# Reviewing a nanobody against a DUF1844 domain-containing protein

The target, a bacterial DUF1844 domain-containing protein or one domain of it: MAQQQHTDQALFTALLFSLHAAGMQQLGKIMNPLTGEVERDLEQAQATIEMLEMIKRKTAGNLVENENKLLARLLYELQMNYVEEAGKDQKSGTDPTSSGTTTSDTAQDKT

The starting nanobody (VHH): QVQLQESGGGLVQAGGSLRLSCAASGNTDTILFMGWYRQAPGKEREFVAAIFTSGTLIYADSVKGRFTISRDNAKNTVYLQMNSLKPEDTAVYYCASFRRGYWGQGTQVTVSS

Structure prediction before any mutation:
């Protein structure tokens, strides 16, 4: 039992670092080592953040102190980088019209 | 699709306060966070504050301790309470939701010395 708890802590920590690294790569903060390129994808970064938030909710009350602190810190770091990167995509006067020139089903006027 | 409408900007003396509002309408079920960005004349747009659906609050270092972001879930509205305003806070403030293309039109805040 005690040995399994230590193994679970190590596995949980490894999972958190893997998701954090994936999120940072998606935010353009870490280069993809297989391609050698920065592969910025804010929609995928959003999904990674949502995954970590889901993990936080589903594990509430079941983590030891160090796991709670690590999860909170790694998630916060992704959130901070996300809001910074999202701001770079939003240039004055271009956001809804330029995002496809089509419907810009966005703030332009429509849908 | 989400529409964002800002209000609450204006002219205020240094040291004063303003409260900005951003009402979200439309398909709001997919909003991960709402936040505020600002753009001063001749400068790039910069992040100010955000509130995530999870409740996490994030502030730029330049506004920590002076600005407070909050959310009224019943109204789908996010507020930015701005206290101890400085001339450096003068900018157009934009509300944003995180699906690309969802920005408000901006509200001018002018802080006179």
């Amino acid at each position: 039992m005690a040995q399994q708890q230590h193994t679970d802590q190590a596995l949980f920590t490894a999972l958190l670092f893997s998701l954090h690294a994936a999120g940072m790569q998606q935010l353009g903060k870490i280069m993809n080592p297989l391609t050698g390129e920065v592969e910025r994808d804010l929609e995928q970064a959003q999904a990674t953040i949502e995954m970590l938030e889901m993990i936080k909710r589903k594990t509430a009350g079941n983590l030891v102190e160090n796991e709670n602190k690590l999860l909170a810190r790694l998630l916060y770091e992704l959130q901070m980088n996300y809001v910074e990167e999202a701001g770079k995509d939003q240039k004055s006067g271009t956001d809804p019209t330029s995002s496809g020139t089509t419907t810009s089903d966005t703030a332009q006027d429509k849908t | 699709q989400v529409q964002l409408q800002e209000s609450g900007g204006g002219l205020v003396q240094a040291g004063g306060s303003l409260r900005l509002s951003c009402a979200a309408s439309g398909n709001t079920d997919t909003i991960l966070f709402m936040g505020w960005y600002r753009q001063a004349p001749g400068k790039e747009r910069e992040f100010v504050a955000a509130i995530f659906t999870s409740g996490t609050l994030i502030y730029a270092d330049s506004v920590k301790g002076r600005f407070t972001i909050s959310r009224d879930n019943a109204k789908n509205t996010v507020y930015l309470q701005m206290n101890s305003l400085k001339p450096e806070d003068t900018a157009v403030y934009y509300c944003a939701s995180f699906r690309r293309g969802y920005w408000g039109q901006g509200t001018q805040v002018t802080v006179s010395s």

The site was mainly helical. Nanobody residues Phe33, Phe47, Phe52 and Phe98 surrounded target Val83, whose backbone formed a hydrogen bond with nanobody Tyr37. The CDR2 loop reached target Glu53, Tyr76, Gln79 and Met80. Numbering is sequential along each chain and follows no antibody scheme.

All structures and outcomes were computed rather than measured, with each mutation judged from its predicted interface. Each mutant was made from the best design so far and compared with it.

## F52E

Phe52, in the nanobody's CDR2, lay against target Gln79 and Val83. Glutamate here was predicted to be very harmful. No reliable binding pose emerged, probably because a charged group made a poor substitute for a ring covering nonpolar valine.

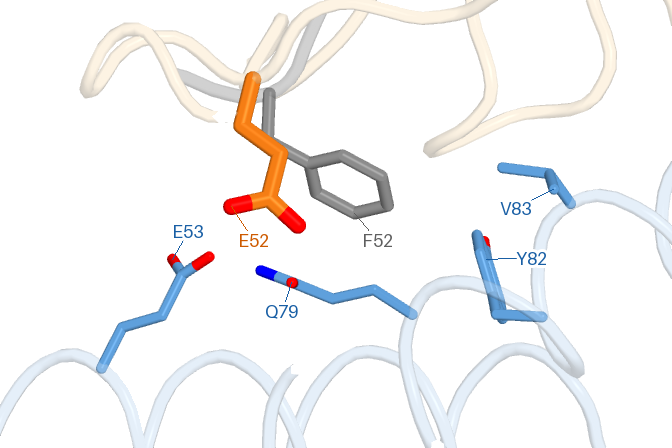
F52E laid onto the earlier design's pose, with the old side chain gray, the new one orange, and target Glu53, Gln79, Tyr82 and Val83 blue. Only one of the repeated predictions is pictured each time, with dashes for its possible hydrogen bonds; the text follows the consensus of the predictions, so the two can differ.

## A50M+I58L

Also in CDR2, Ala50 grazed target Val83, while Ile58 rested on target Tyr76, Gln79 and Met80. Together, the mutations were predicted to be strongly harmful. The nanobody could not be placed with confidence. Methionine may have crowded the interface, or leucine's different branching may have fitted poorly.

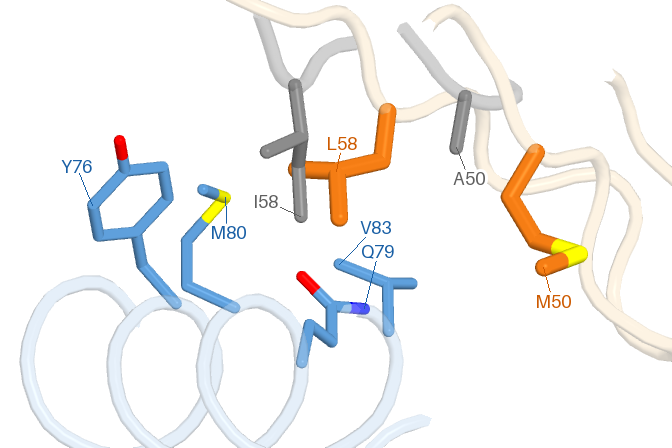
A50M+I58L with target Tyr76, Gln79, Met80 and Val83.

## F52Y

This mutation added a hydroxyl to the nanobody ring contacting target Gln79 and Val83. It was predicted to be highly harmful. The pose became uncertain, suggesting that the hydroxyl lacked room or a hydrogen-bonding partner.

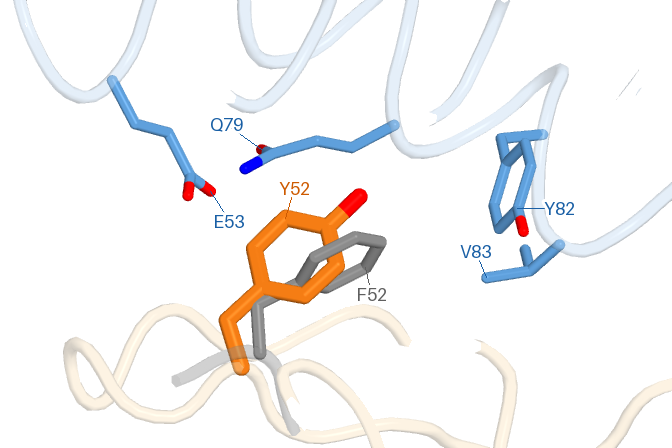
F52Y overlaid on the earlier design's pose, near target Glu53, Gln79, Tyr82 and Val83.

## A50V+I58F

Two nanobody residues grew: Ala50, at the edge of target Val83, and Ile58, against target Tyr76, Gln79 and Met80. The predicted effect was very harmful, and no dependable complex resulted. Excess bulk at either position could have been responsible.

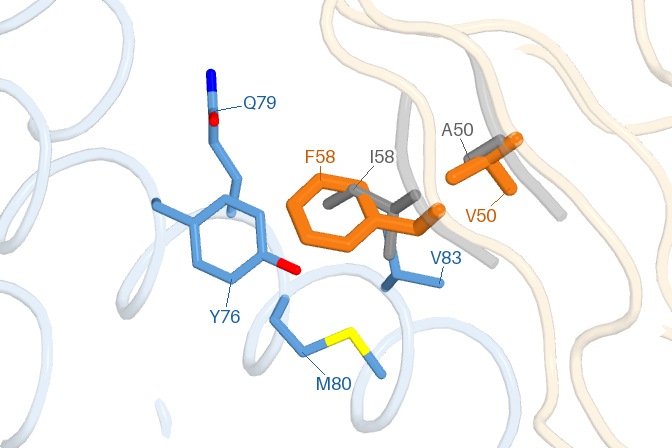
A50V+I58F beside target Tyr76, Gln79, Met80 and Val83.

## I58W

Tryptophan replaced nanobody Ile58 over target Tyr76, Gln79 and Met80. This single mutation was predicted to be severely harmful. It left no convincing pose, perhaps because the large indole could not fit against the helix.

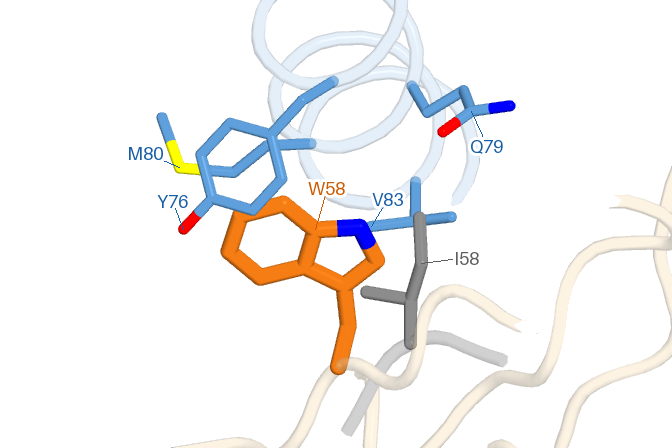
I58W with target Tyr76, Gln79, Met80 and Val83.

## F33N+S54R

Phe33 in CDR1 touched target Tyr82 and Val83, and Ser54 in CDR2 hydrogen-bonded to target Glu53. Replacing both was predicted to be very harmful, and the binding arrangement was unresolved. Although arginine can pair with glutamate, its length or the loss of the aromatic ring may have outweighed any attraction.

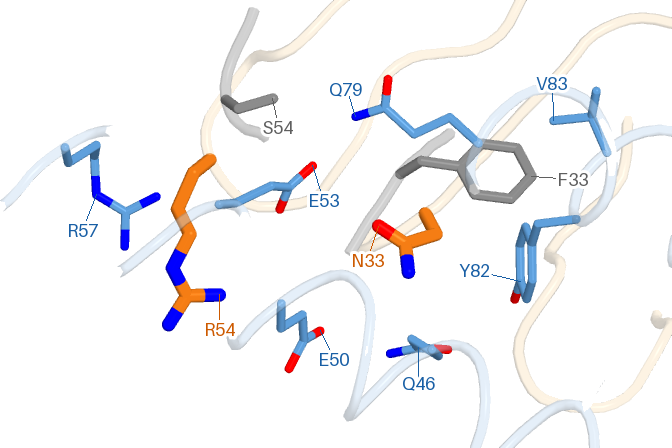
F33N+S54R among target residues including Glu50, Glu53, Arg57, Tyr82 and Val83.

## F52T

Small, polar threonine took the place of nanobody Phe52 beside target Gln79 and Val83. A strongly harmful effect was predicted. There was no trustworthy pose, plausibly because threonine could not span the surface the ring had covered.

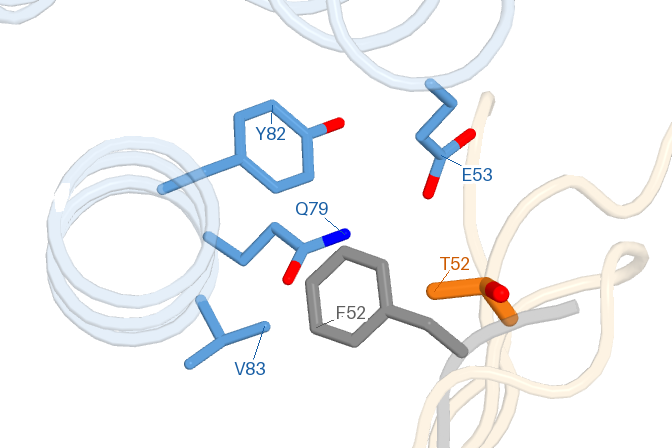
F52T near target Glu53, Gln79, Tyr82 and Val83.

## L32Q+F98R

Leu32 in CDR1 contacted target Gln46, while Phe98 in CDR3 lay on target Tyr82, Val83 and Ala86. The pair was predicted to be harmless but offered no clear gain and was not kept.

In a shifted pose, Gln32 still met target Gln46 and added a hydrogen bond to target Glu50, whereas Arg98 only brushed target Gln46 and Tyr82. The new bond may have offset the lost aromatic packing.

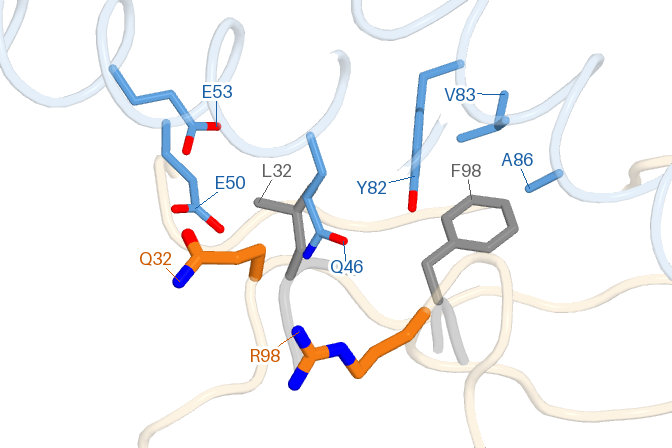
L32Q+F98R with target Gln46, Glu50, Tyr82, Val83 and Ala86.

## F52V

Nanobody Phe52, against target Gln79 and Val83, became a smaller hydrophobic residue. Valine was predicted to be very harmful. No reliable pose remained, implying that nonpolar character could not replace the ring's size and flat shape.

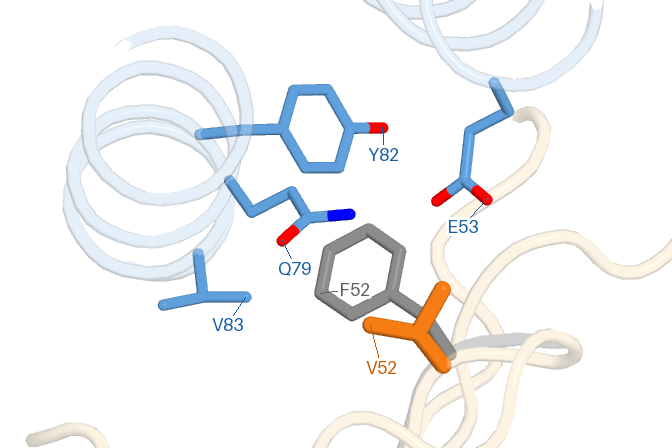
F52V beside target Glu53, Gln79, Tyr82 and Val83.

## R99P

Arg99 in CDR3 had no consistent contact with the target. Proline was predicted to be helpful, and this mutant became the best design so far.

The pose moved, bringing Pro99 against target Gln46, while nanobody Phe98 lost its packing against target Tyr82. Proline restricts the backbone and may have favored a suitable loop shape, though removing arginine's bulk and charge could also have contributed.

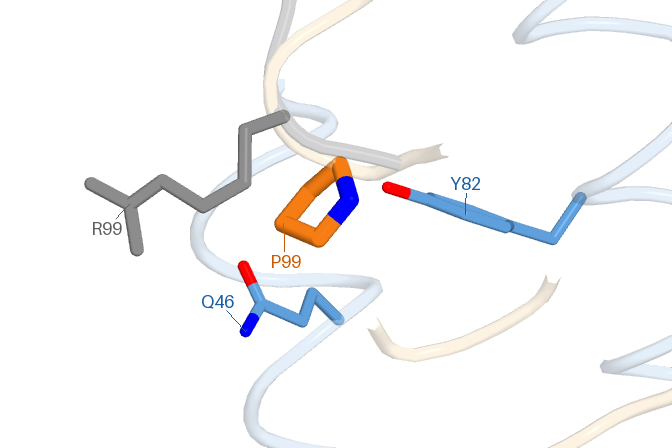
R99P with target Gln46 and Tyr82.

## I58Y+P99H

Nanobody Ile58 sat on target Tyr76, Gln79 and Met80, and the newly adopted Pro99 on target Gln46. Changing both was predicted to be highly harmful. The complex could not be modelled confidently; crowding by tyrosine and loss of proline's restraint were both possible causes.

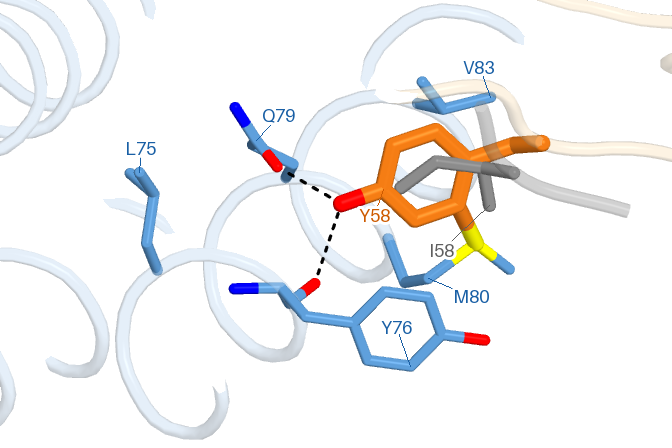
I58Y from the double mutant, with target Leu75, Tyr76, Gln79, Met80 and Val83.

## Y59S+G101S

Tyr59 in CDR2 skimmed target Met80, and Gly101 in CDR3 had no stable target contact. Two serines here were predicted to be very harmful. Ser59 still grazed target Met80, and Ser101 lightly touched target Gly93. These marginal contacts did not explain the result.

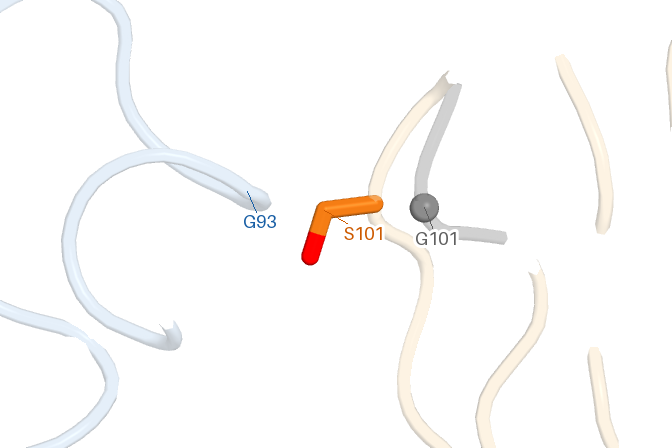
G101S near target Gly93.

## I58Y

Tyrosine replaced nanobody Ile58 against target Tyr76, Gln79 and Met80, this time with Pro99 retained. The mutation was predicted to be strongly harmful on its own. As with tryptophan, no credible pose emerged, suggesting too little room for an aromatic ring.

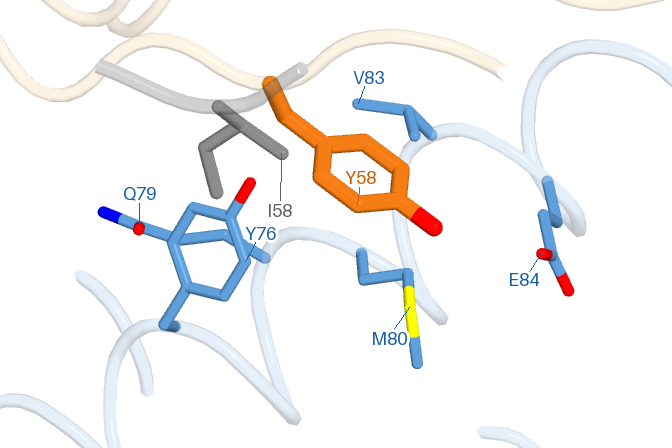
I58Y with target Tyr76, Gln79, Met80, Val83 and Glu84.

## I58G+F98V

This mutant removed the side chain of nanobody Ile58, which contacted target Tyr76, Gln79 and Met80, and shrank Phe98, by then resting on target Ala86. It was predicted to be harmful and was set aside.

Gly58 only brushed target Tyr76 and Met80, and Val98 met target Tyr82. As the pose shifted, nanobody Phe52 reached target Met80 and Ser54 hydrogen-bonded to target Gln79. Those gains apparently did not repay the lost packing.

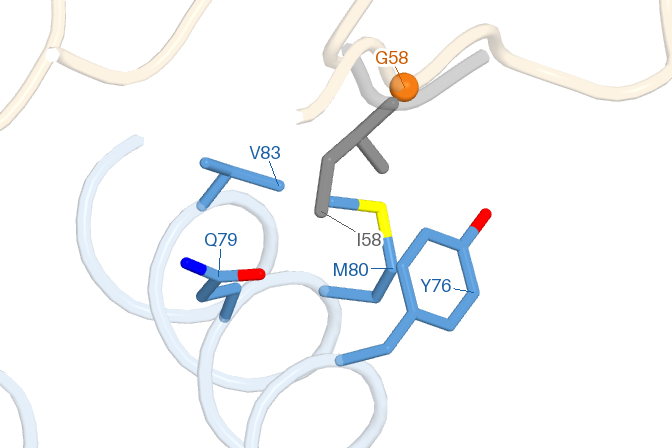
I58G beside target Tyr76, Gln79, Met80 and Val83.

## L32F+I58V

Nanobody Leu32 now lay against target Tyr82, while Ile58 still covered target Tyr76, Gln79 and Met80. Enlarging the first and trimming the second was predicted to be helpful, so both mutations joined R99P.

In the adjusted pose, Phe32 spanned target Gln46, Ile49, Glu50 and Tyr82, and Val58 retained target Tyr76 and Met80. Nanobody Phe33 also gained contact with target Ala86, and Phe47 with target Met80. The broader ring and shorter branch may have seated the nanobody better, but neither was tested alone.

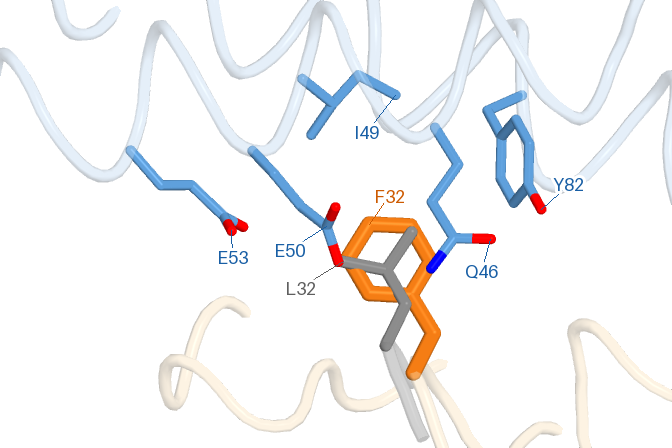
L32F among target Gln46, Ile49, Glu50, Glu53 and Tyr82.

## F52W

A larger aromatic replaced nanobody Phe52 over target Gln79 and Val83. Tryptophan was predicted to be very harmful. It kept both contacts and added target Ile49 and Tyr82, so lost contact at this position was not the explanation. Its bulk may have strained a space suited to phenylalanine.

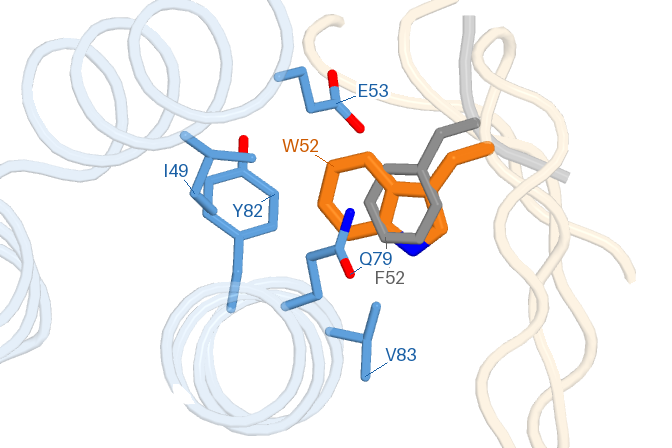
F52W with target Ile49, Glu53, Gln79, Tyr82 and Val83.

## T56D

Thr56 in CDR2 leaned on target Gln79. Introducing aspartate was predicted to be helpful, and the mutation was carried forward.

Asp56 formed a salt bridge with target Lys56 and hydrogen-bonded to target Gln79 while staying against it. These interactions likely outweighed repulsion from nearby target Glu53. Nanobody Val58 also gained contact with target Gln79, and the backbone of nanobody Tyr59 hydrogen-bonded to target Tyr76.

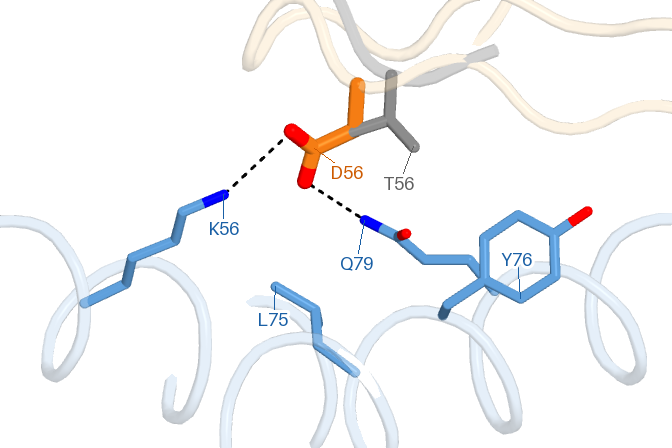
T56D with target Lys56, Leu75, Tyr76 and Gln79.

## P99T

By this stage, nanobody Pro99 only grazed target Gln46 and Tyr82. Threonine was predicted to be harmful, so proline stayed.

Thr99 made no lasting target contact, and the pose shifted. In the nanobody framework, Glu44 gained a salt bridge with target Lys91, but Arg45 lost its hydrogen bond to the backbone of target Gly87. These distant changes suggested that proline mattered more through loop shape than direct contact.

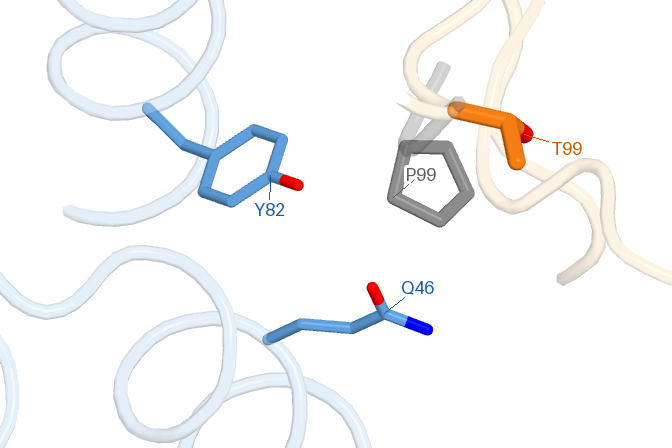
P99T near target Gln46 and Tyr82.

## L32F+T56D+I58V+R99P

The best design overall carried these four mutations. It was predicted to be far better than the start, and its interface was modelled with confidence.

Its sequence: QVQLQESGGGLVQAGGSLRLSCAASGNTDTIFFMGWYRQAPGKEREFVAAIFTSGDLVYADSVKGRFTISRDNAKNTVYLQMNSLKPEDTAVYYCASFPRGYWGQGTQVTVSS

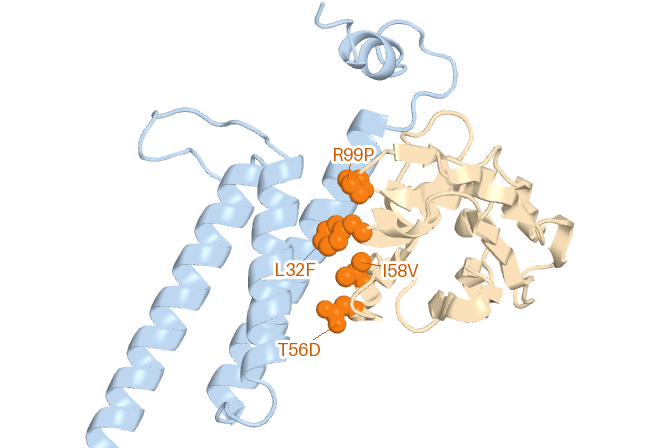
The whole final complex, with the target pale blue, the nanobody pale orange and side chains that differ from the start as orange spheres.

## What this target wants from a binder

The predictions favored an aromatic cluster on the helical surface around target Tyr82 and Val83, supplied by nanobody Phe32, Phe33, Phe47 and Phe52. The evidence was strongest for Phe52, where glutamate, threonine, valine, tyrosine and tryptophan were each predicted to be very harmful. Nanobody position 58 suited a compact, branched hydrophobic residue, isoleucine or valine, against target Tyr76, Gln79 and Met80. The gain from Phe32 and Val58 belonged to the pair.

Around that core, the predictions favored aspartate at nanobody position 56, facing target Lys56 and Gln79, and proline at position 99 in CDR3. The modelled interface also included hydrogen bonds from nanobody Ser54 to target Glu53 and from framework Tyr37 and Arg45 to the target backbone, although their individual value was untested.

The predictions argued against replacing Phe52, putting aromatic rings at position 58 or giving up Pro99. They also disfavored F33N+S54R, Y59S+G101S and both mutants with a larger residue at position 50, though no single mutation in those pairs could be blamed.